# Editing a nanobody against a bacterial DNA-binding domain protein

The target was a bacterial methylated-DNA-[protein]-cysteine S-methyltransferase DNA binding domain-containing protein.

Target sequence: MQPFTERVVAIIQSIPAGKVMTYGQIAAMAGSPRGARQVVRILHAMSGKYGLPWHRVVNAKGEIAIGNEGGELQRAFLQAEGVEAGAGGRIDLQLYQL

Starting nanobody, numbered sequentially rather than by an antibody scheme: EVQLVESGGGLVQPGGSLRLSCAASGFTSSIDVMGWFRQAPGQEREFVALILTKTGVTDYSDSAKGRFTISRDNAKNTVYLQMNSLKPEDTGVYFCAAYLRPSPGSRGGFFAYWGQGTQVTVSS

Backbone model:
């Protein structure tokens, strides 16, 4: 596994219940500030294998931008952890971003 | 072998009720989410309702809110969809689906397991 991928996996695994991180935030912490797309790819490829809390990752606007059923799943998982979406379905990053 | 089997569909008049069941069998891991989707002819499959099996948290589409209730029995292998105040636009094939974490899915979606579907027809 590539070193960047290992760091991304470790960062995502560390997100506690009740908090979120953005794709760009994770990319920057893993050493590639422009790597948000790569974080998306890693999340999709590695979540099953490593048990990643993928639902705790949102875009820079706090949007749940995954496809139809994925968006419903993400919202429900976040709600179960006490993270509620505001108006327009956006997560308040000032409140919930780690 | 993993299976989801829907039942309870049928023909009903507007304003009527139906209760759908989905029995899950053959799963070796815990199912994290069960849900219902529906598809009318010529349309894309759309979300109806889901339930998180461990916490009981539910979510509904706008069209289902207030009329449909998803529930799960204590045996945790069967989910139900109680559909009240049915309308002609509720007509379609209703699919049970199961999500086992942690999978964000692939191009085909997040729910890895789907039933065969049960027909619901609402007409006068």
């Amino acid at each position: 596994m590539q070193p960047f991928t290992e760091r991304v996996v470790a960062i995502i695994q560390s997100i506690p219940a009740g908090k979120v991180m953005t794709y760009g935030q994770i990319a920057a912490m893993a050493g590639s500030p422009r790597g948000a797309r790569q974080v998306v790819r890693i999340l999709h490829a590695m979540s099953g294998k490593y048990g990643l809390p993928w639902h705790r990752v949102v875009n820079a606007k706090g949007e749940i931008a995954i496809g139809n059923e994925g968006g419903e799943l993400q919202r429900a998982f976040l709600q179960a952890e006490g993270v509620e979406a505001g108006a327009g379905g956006r997560i308040d990053l000032q409140l919930y971003q780690l | 072998e993993v299976q989801l089997v829907e039942s309870g569909g049928g023909l009903v008049q507007p304003g009527g009720s139906l209760r759908l069941s989905c029995a899950a069998s053959g799963f070796t891991s815990s199912i994290d989410v069960m849900g219902w989707f529906r598809q009318a002819p010529g349309q894309e499959r759309e979300f109806v309702a889901l339930i998180l099996t461990k916490t009981g948290v539910t979510d509904y589409s706008d069209s289902a809110k207030g009329r449909f209730t998803i529930s799960r029995d204590n045996a945790k292998n069967t989910v139900y969809l109680q559909m009240n105040s049915l309308k002609p636009e509720d007509t379609g094939v209703y699919f049970c689906a199961a999500y086992l974490r942690p999978s964000p899915g692939s191009r085909g979606g997040f729910f890895a397991y789907w039933g065969q579907g049960t027909q619901v027809t609402v007409s006068s």

All structures here were computed, and every effect on binding is a prediction rather than a measurement.

## 1. Y99L and G108R

The mutant carrying Y99L and G108R, both in CDR3, ranked lower than the starting design, which remained the incumbent. Binder Y99 had hydrogen-bonded to target W54 and rested against target L73 and F77, while binder G108 had only grazed target E69. Leucine lacks tyrosine's ring and hydroxyl, a plausible cost, but the mutant could not be placed reliably on the target and either edit could have contributed.

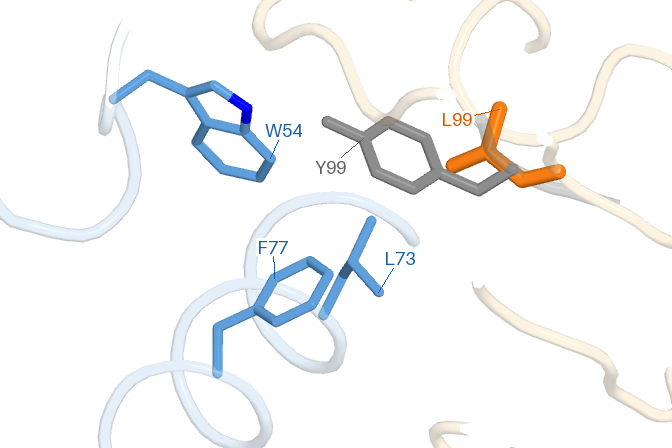
Y99L is shown with the old side chain in gray, the new one in orange, and target W54, L73 and F77 in blue. These views use one predicted model apiece and draw its polar contacts as dashes; the discussion ignores those that don't recur across predictions.

## 2. L52V and F110E

Together, L52V and F110E were predicted to be neutral and were not kept. In CDR2, the shorter valine still met target A76 but no longer reached F77. In CDR3, F110 had covered target W54, E69, G70 and L73 and made a backbone hydrogen bond to E69, whereas glutamate merely brushed E69 and L73. Binder D59 also came near the like-charged target E72. The contacts did not explain why all this was tolerated.

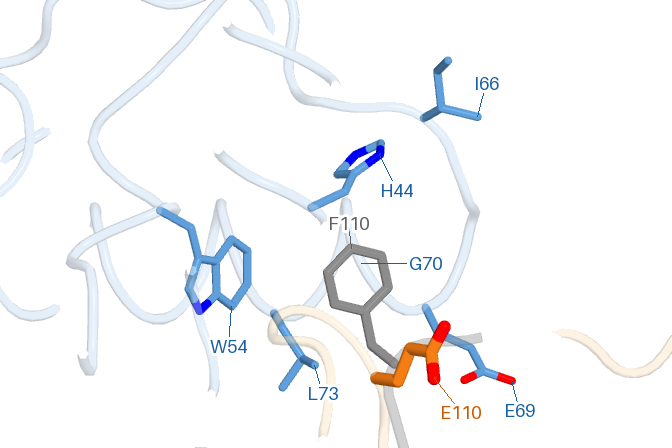
F110E is shown with target W54, E69, G70 and L73 among its neighbors.

## 3. Y99L and F111M

Pairing Y99L with F111M gave a large predicted loss. Binder F111, in CDR3, had lain against target E69 and L73, so each edit removed an aromatic ring from around L73. No dependable binding arrangement emerged. Stripping that hydrophobic patch may have been the problem, though the edits' shares could not be separated.

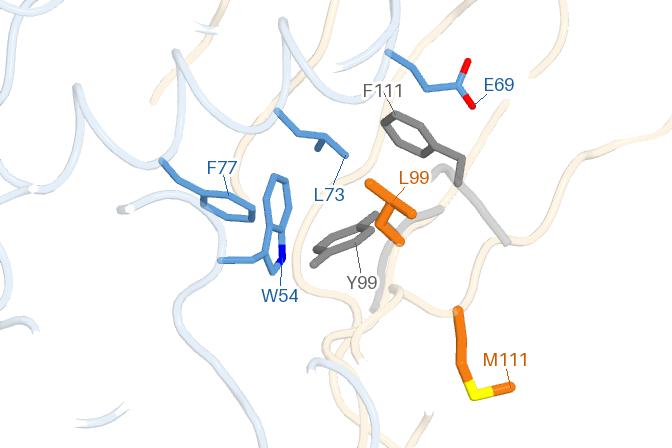
Y99L and F111M are overlaid on the incumbent's pose beside target W54, E69, L73 and F77.

## 4. T55A

T55A left the ranking essentially unchanged, and the incumbent stayed. Threonine and alanine alike only skimmed target A80, suggesting that this CDR2 side chain contributed little. Contacts from binder L50 to target L73 and from binder P102 to target G48 lapsed without evident cost.

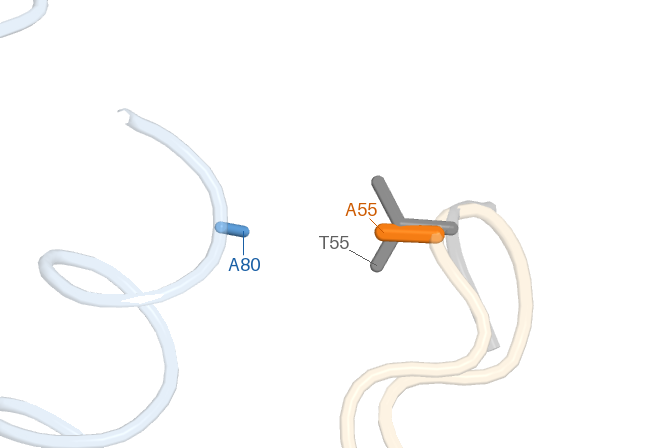
T55A is shown next to target A80.

## 5. Y99R

Y99R was predicted to impair binding severely. The tyrosine that had engaged target W54, L73 and F77 was gone, and the nanobody's position became uncertain. Arginine can donate hydrogen bonds, but its charge probably suited these hydrophobic neighbors poorly. Since the mutants with uncharged leucine here also ranked lower, the site appeared to favor tyrosine's particular combination of ring and hydroxyl.

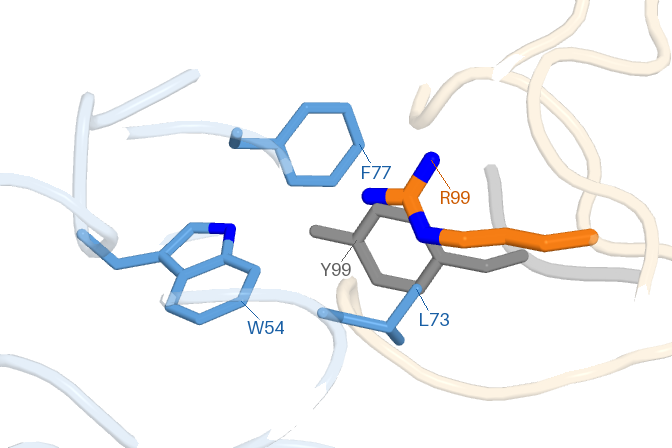
Y99R is shown among target W54, L73 and F77.

## 6. L50M and G109D

The combination of L50M and G109D was predicted to be neutral and was set aside. In CDR2, methionine preserved leucine's contacts with target E72 and L73 but not A76. In CDR3, glycine had lightly touched target E69, and aspartate found no lasting partner. Elsewhere, a new salt bridge from binder R45 to target E69 may have offset repulsion between binder D59 and target E72.

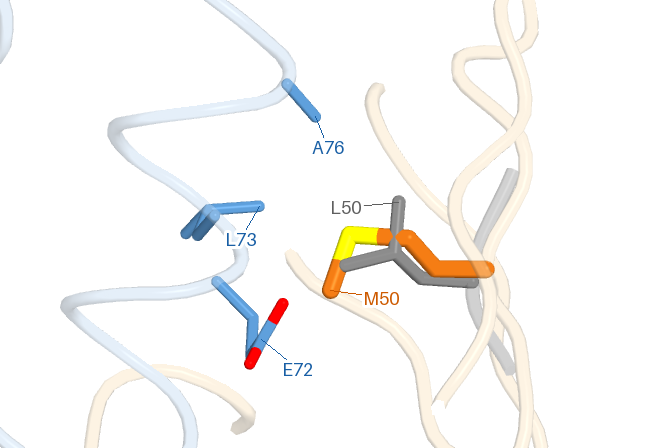
L50M is shown beside target E72, L73 and A76.

## 7. G109S and F110D

G109S with F110D was predicted to destabilize the complex. Binder G109 had been marginal to the interface, while F110 had spanned target W54, E69, G70 and L73. The mutant's contacts could not be assigned with confidence. Aspartate might have been repelled by target E69, but glutamate had been tolerated here in mutant 2, so charge alone was an insufficient explanation.

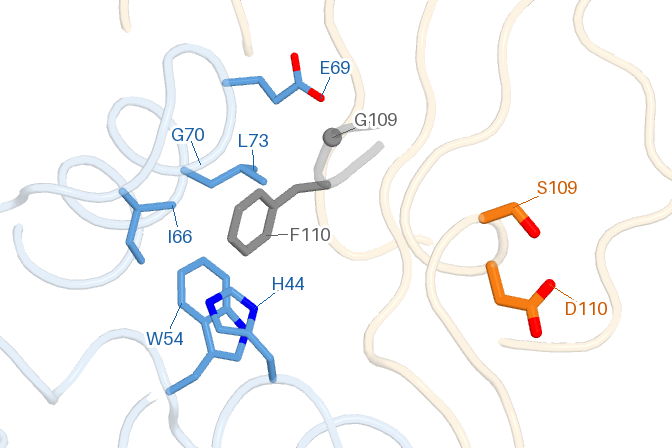
F110D and G109S are overlaid on the incumbent's pose near target W54, E69, G70 and L73.

## 8. R107F and F111W

R107F and F111W brought a predicted gain, and this mutant became the incumbent. Binder R107 had lacked a stable partner, whereas phenylalanine settled against target H44. At binder position 111, tryptophan kept the packing on target L73 and added hydrogen bonds to target E72 and the backbone of E69. Its indole offers both a broad nonpolar face and an NH donor, a reasonable match for a leucine among acidic residues.

The nanobody also shifted, bringing its R101 onto target F77 while its F37, L50 and P104 lost contact with target E69, L73 and S47, respectively. Neither edit could be credited alone.

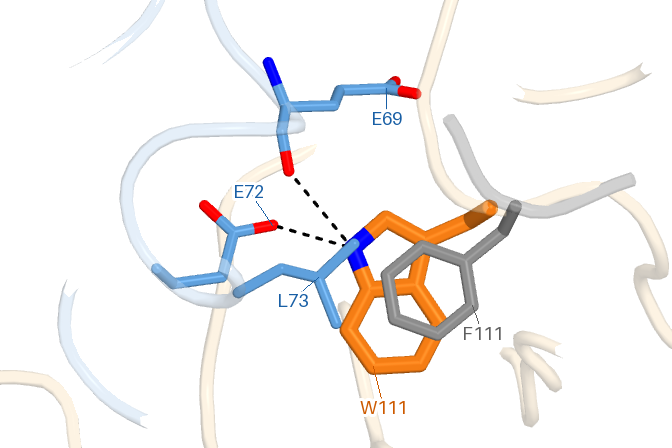
F111W is shown with target E69, E72 and L73.

## 9. P102R and S106A

The CDR3 edits P102R and S106A were predicted to improve binding, and both were carried forward. Proline had rested on target G48, whereas the longer arginine hydrogen-bonded to the backbone of target K49 and lay against G51. Exposed carbonyls near a helix end are natural partners for arginine, which may explain the gain, although this edit was not tested alone.

Binder position 106 stayed peripheral, trading a faint contact with target H44 for faint ones with G48 and W54. Binder F107 reached target I66 and binder F37 regained target E69, while binder W111 lost its hydrogen bond to target E72.

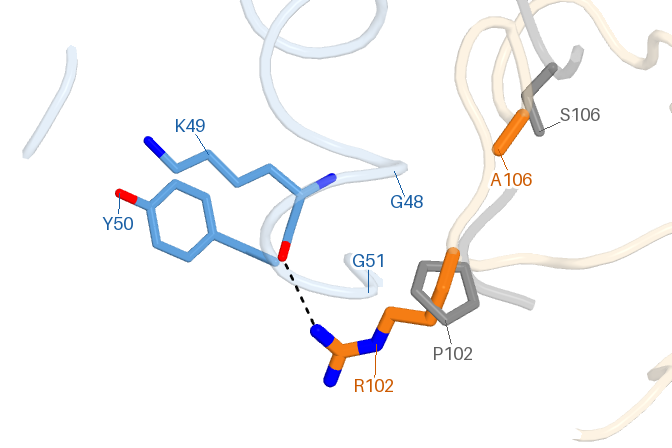
P102R and S106A are shown with target G48, K49, Y50 and G51.

## 10. A106L and F107L

With A106L and F107L, the mutant ranked about level with the incumbent and did not replace it. Binder position 106 remained at the fringe. Binder F107 had nestled among target Y23, L43, H44, W54 and I66, but leucine only grazed H44 and A45. New interactions, including a backbone-to-backbone hydrogen bond between binder S103 and target G48, may have compensated.

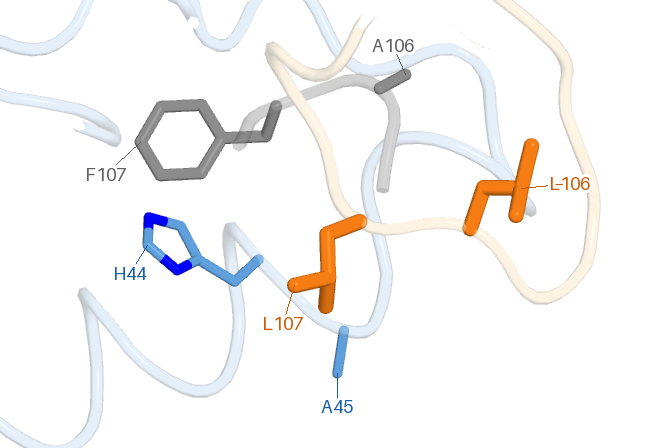
F107L and A106L are shown near target H44 and A45, with the old binder overlaid on the new pose.

## 11. D59W and R102D

D59W plus R102D was predicted to be strongly deleterious. In CDR2, aspartate had been only loosely near target E72 and R75, while tryptophan hydrogen-bonded to E72 and spread across E72, R75, A76 and Q79. At binder position 102, aspartate lost the bond to the target K49 backbone and scarcely reached G48. A short carboxylate cannot donate to a carbonyl, so that loss may have dominated, though the bulky tryptophan could also have hurt despite its added contacts.

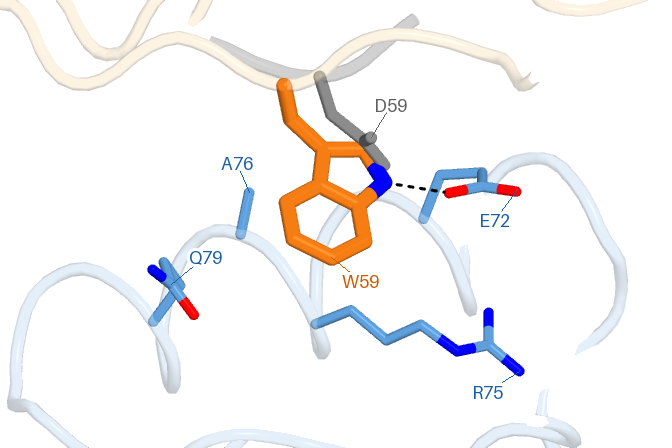
D59W is shown against target E72, R75, A76 and Q79.

## 12. L52Y and R102S

L52Y and R102S produced a large predicted loss, with no trustworthy placement of the nanobody. Binder L52 had fitted against target A76 and F77, where tyrosine may have been too large. Serine at binder position 102 was probably too short to reproduce arginine's hold on target K49 and G51. Either change could have been responsible.

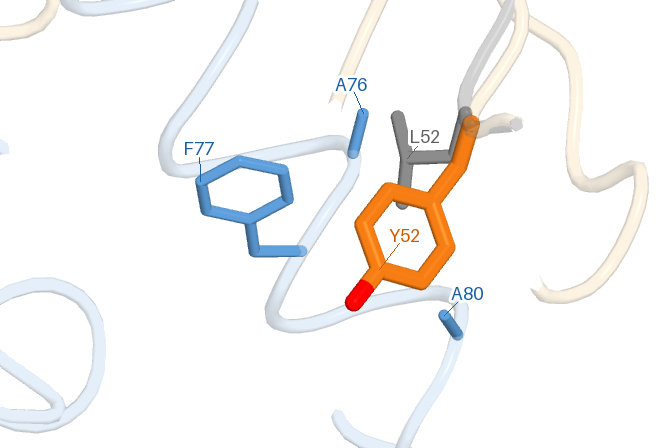
Binder L52Y is shown beside target A76, F77 and A80.

## 13. R101P

R101P ranked lower than the incumbent. This CDR3 arginine had hydrogen-bonded to target H55 and the target L52 backbone while leaning on target F77. Proline, which has no hydrogen-bond donor and constrains the loop, made only glancing contact with target S47 and G48. Binder W111 recovered its bond to target E72, apparently too little to compensate.

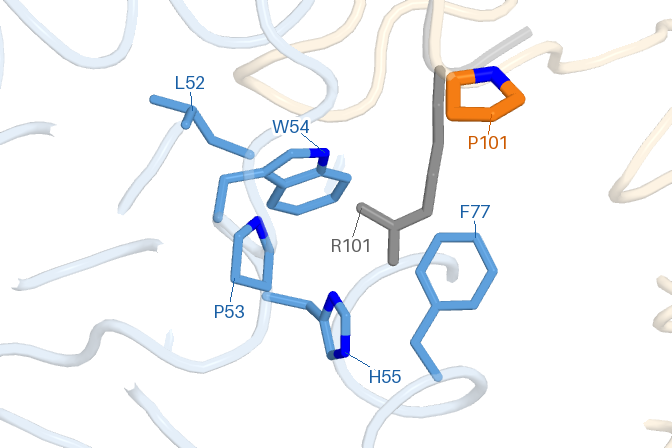
R101P is shown with target L52, P53, W54, H55 and F77.

## 14. R101K and R102G

Introducing R101K and R102G was predicted to impair binding. Lysine held no persistent contact, glycine only skimmed target S47 and G48, and the arginines' hydrogen bonds vanished. The nanobody moved, its F110 gaining target W54, G70 and L73 as its F107 left target L43 and H44. Keeping a positive charge at binder position 101 was not enough in this pairing.

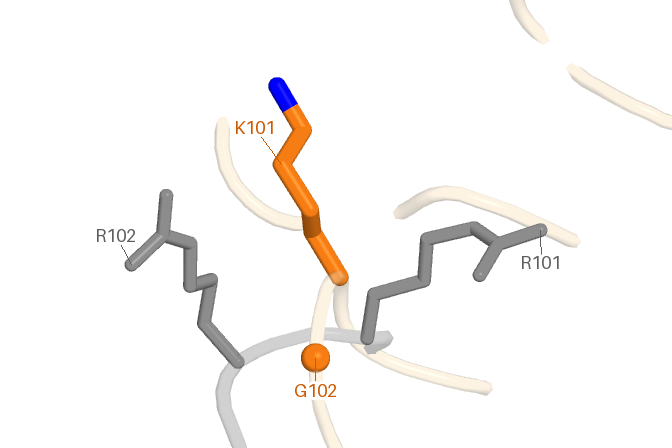
R101K and R102G are shown with the old binder overlaid on the new pose and no target residue close enough to draw.

## 15. D59K and F107V

D59K and F107V were jointly predicted to be deleterious. Unlike the loosely engaged aspartate, lysine lay against target R75 and A76, putting positive charges near each other. Valine retained only target H44 from phenylalanine's broad footprint. Because leucine had been tolerated at binder position 107, repulsion at position 59 was a reasonable suspect, though valine's short, branched shape could also have mattered.

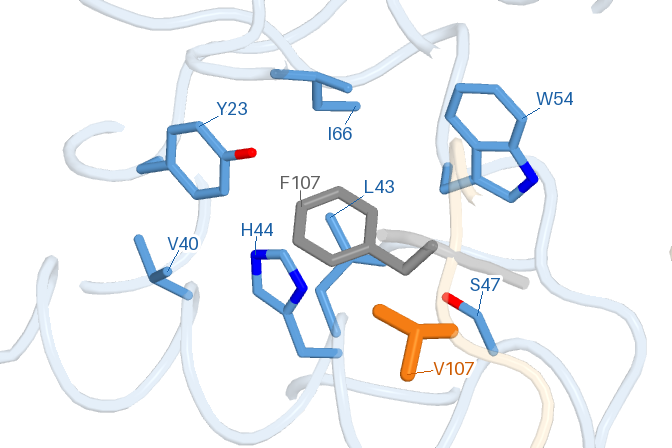
F107V is shown with target residues including Y23, L43, H44, W54 and I66.

## 16. R101F

R101F was predicted to destabilize the complex. Phenylalanine kept the contact with target F77 and added G51 and W54, but could not form arginine's hydrogen bonds to target H55 and the target L52 backbone. Alongside the proline and lysine mutants, this suggested that arginine's reach and hydrogen-bonding geometry mattered more than packing or charge alone.

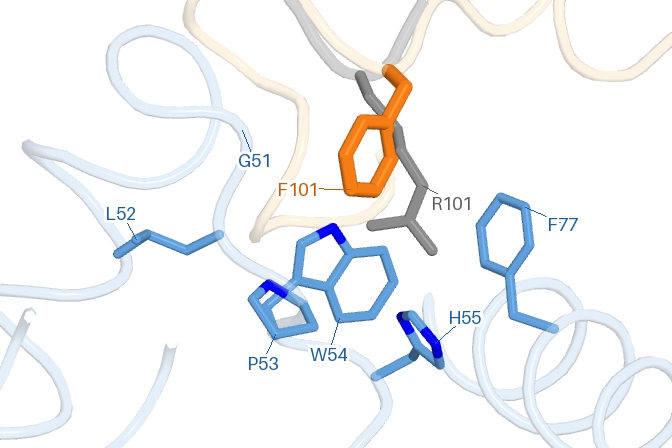
R101F is shown among target G51, L52, P53, W54, H55 and F77.

## 17. T53I

T53I gave a large predicted gain and became part of the incumbent. Neither threonine nor isoleucine at this CDR2 position touched the target consistently, so direct contacts did not explain the result. Elsewhere, binder R102 added a hydrogen bond to the target G48 backbone and binder F110 gained target W54 and E69, while binder V57 and F107 lost target Q79 and I66, respectively. An indirect effect on loop shape was one possibility.

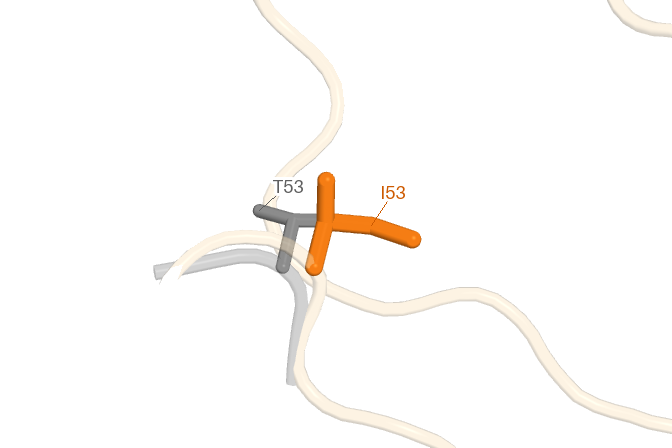
T53I is shown with no target residue near enough to draw.

## What the predictions favored

The best design carried T53I, P102R, S106A, R107F and F111W. It ranked far higher than the start, and its interface was modeled with confidence.

Final sequence: EVQLVESGGGLVQPGGSLRLSCAASGFTSSIDVMGWFRQAPGQEREFVALILIKTGVTDYSDSAKGRFTISRDNAKNTVYLQMNSLKPEDTGVYFCAAYLRRSPGAFGGFWAYWGQGTQVTVSS

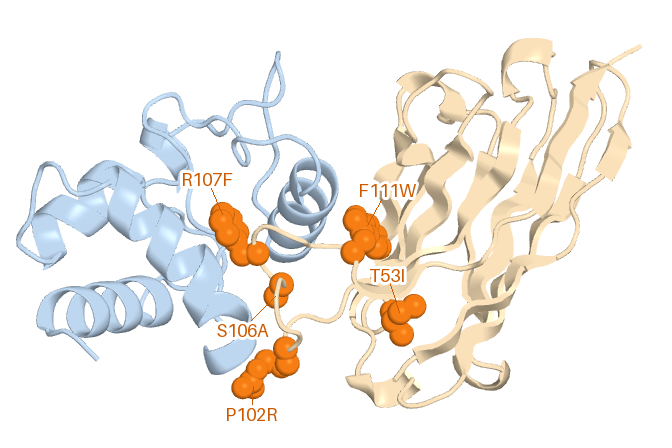
The final complex is shown with the target in pale blue, the binder in pale orange, and side chains that differ from the start as orange spheres.

The predictions favored nonpolar cover over target L73, A76, F77 and A80, supplied by binder V33, L50, L52 and V57. They also favored aromatics able to hydrogen-bond, with binder Y99 engaging target W54 and binder W111 engaging target E72. Along the target stretch from G48 to H55, they preferred arginines at binder positions 101 and 102, whose long side chains reached the target backbone.

Binder F107 and F110 added packing around target W54, although each was replaceable in one paired mutant. Binder D59 formed a salt bridge with target R75, and isoleucine was strongly preferred to threonine at binder position 53 despite making no consistent contact. The predictions argued most directly against replacing binder Y99 or R101. With less certainty, because the edits came in pairs, they also discouraged short side chains at binder position 102, tyrosine at 52, methionine at 111, and lysine or tryptophan at 59.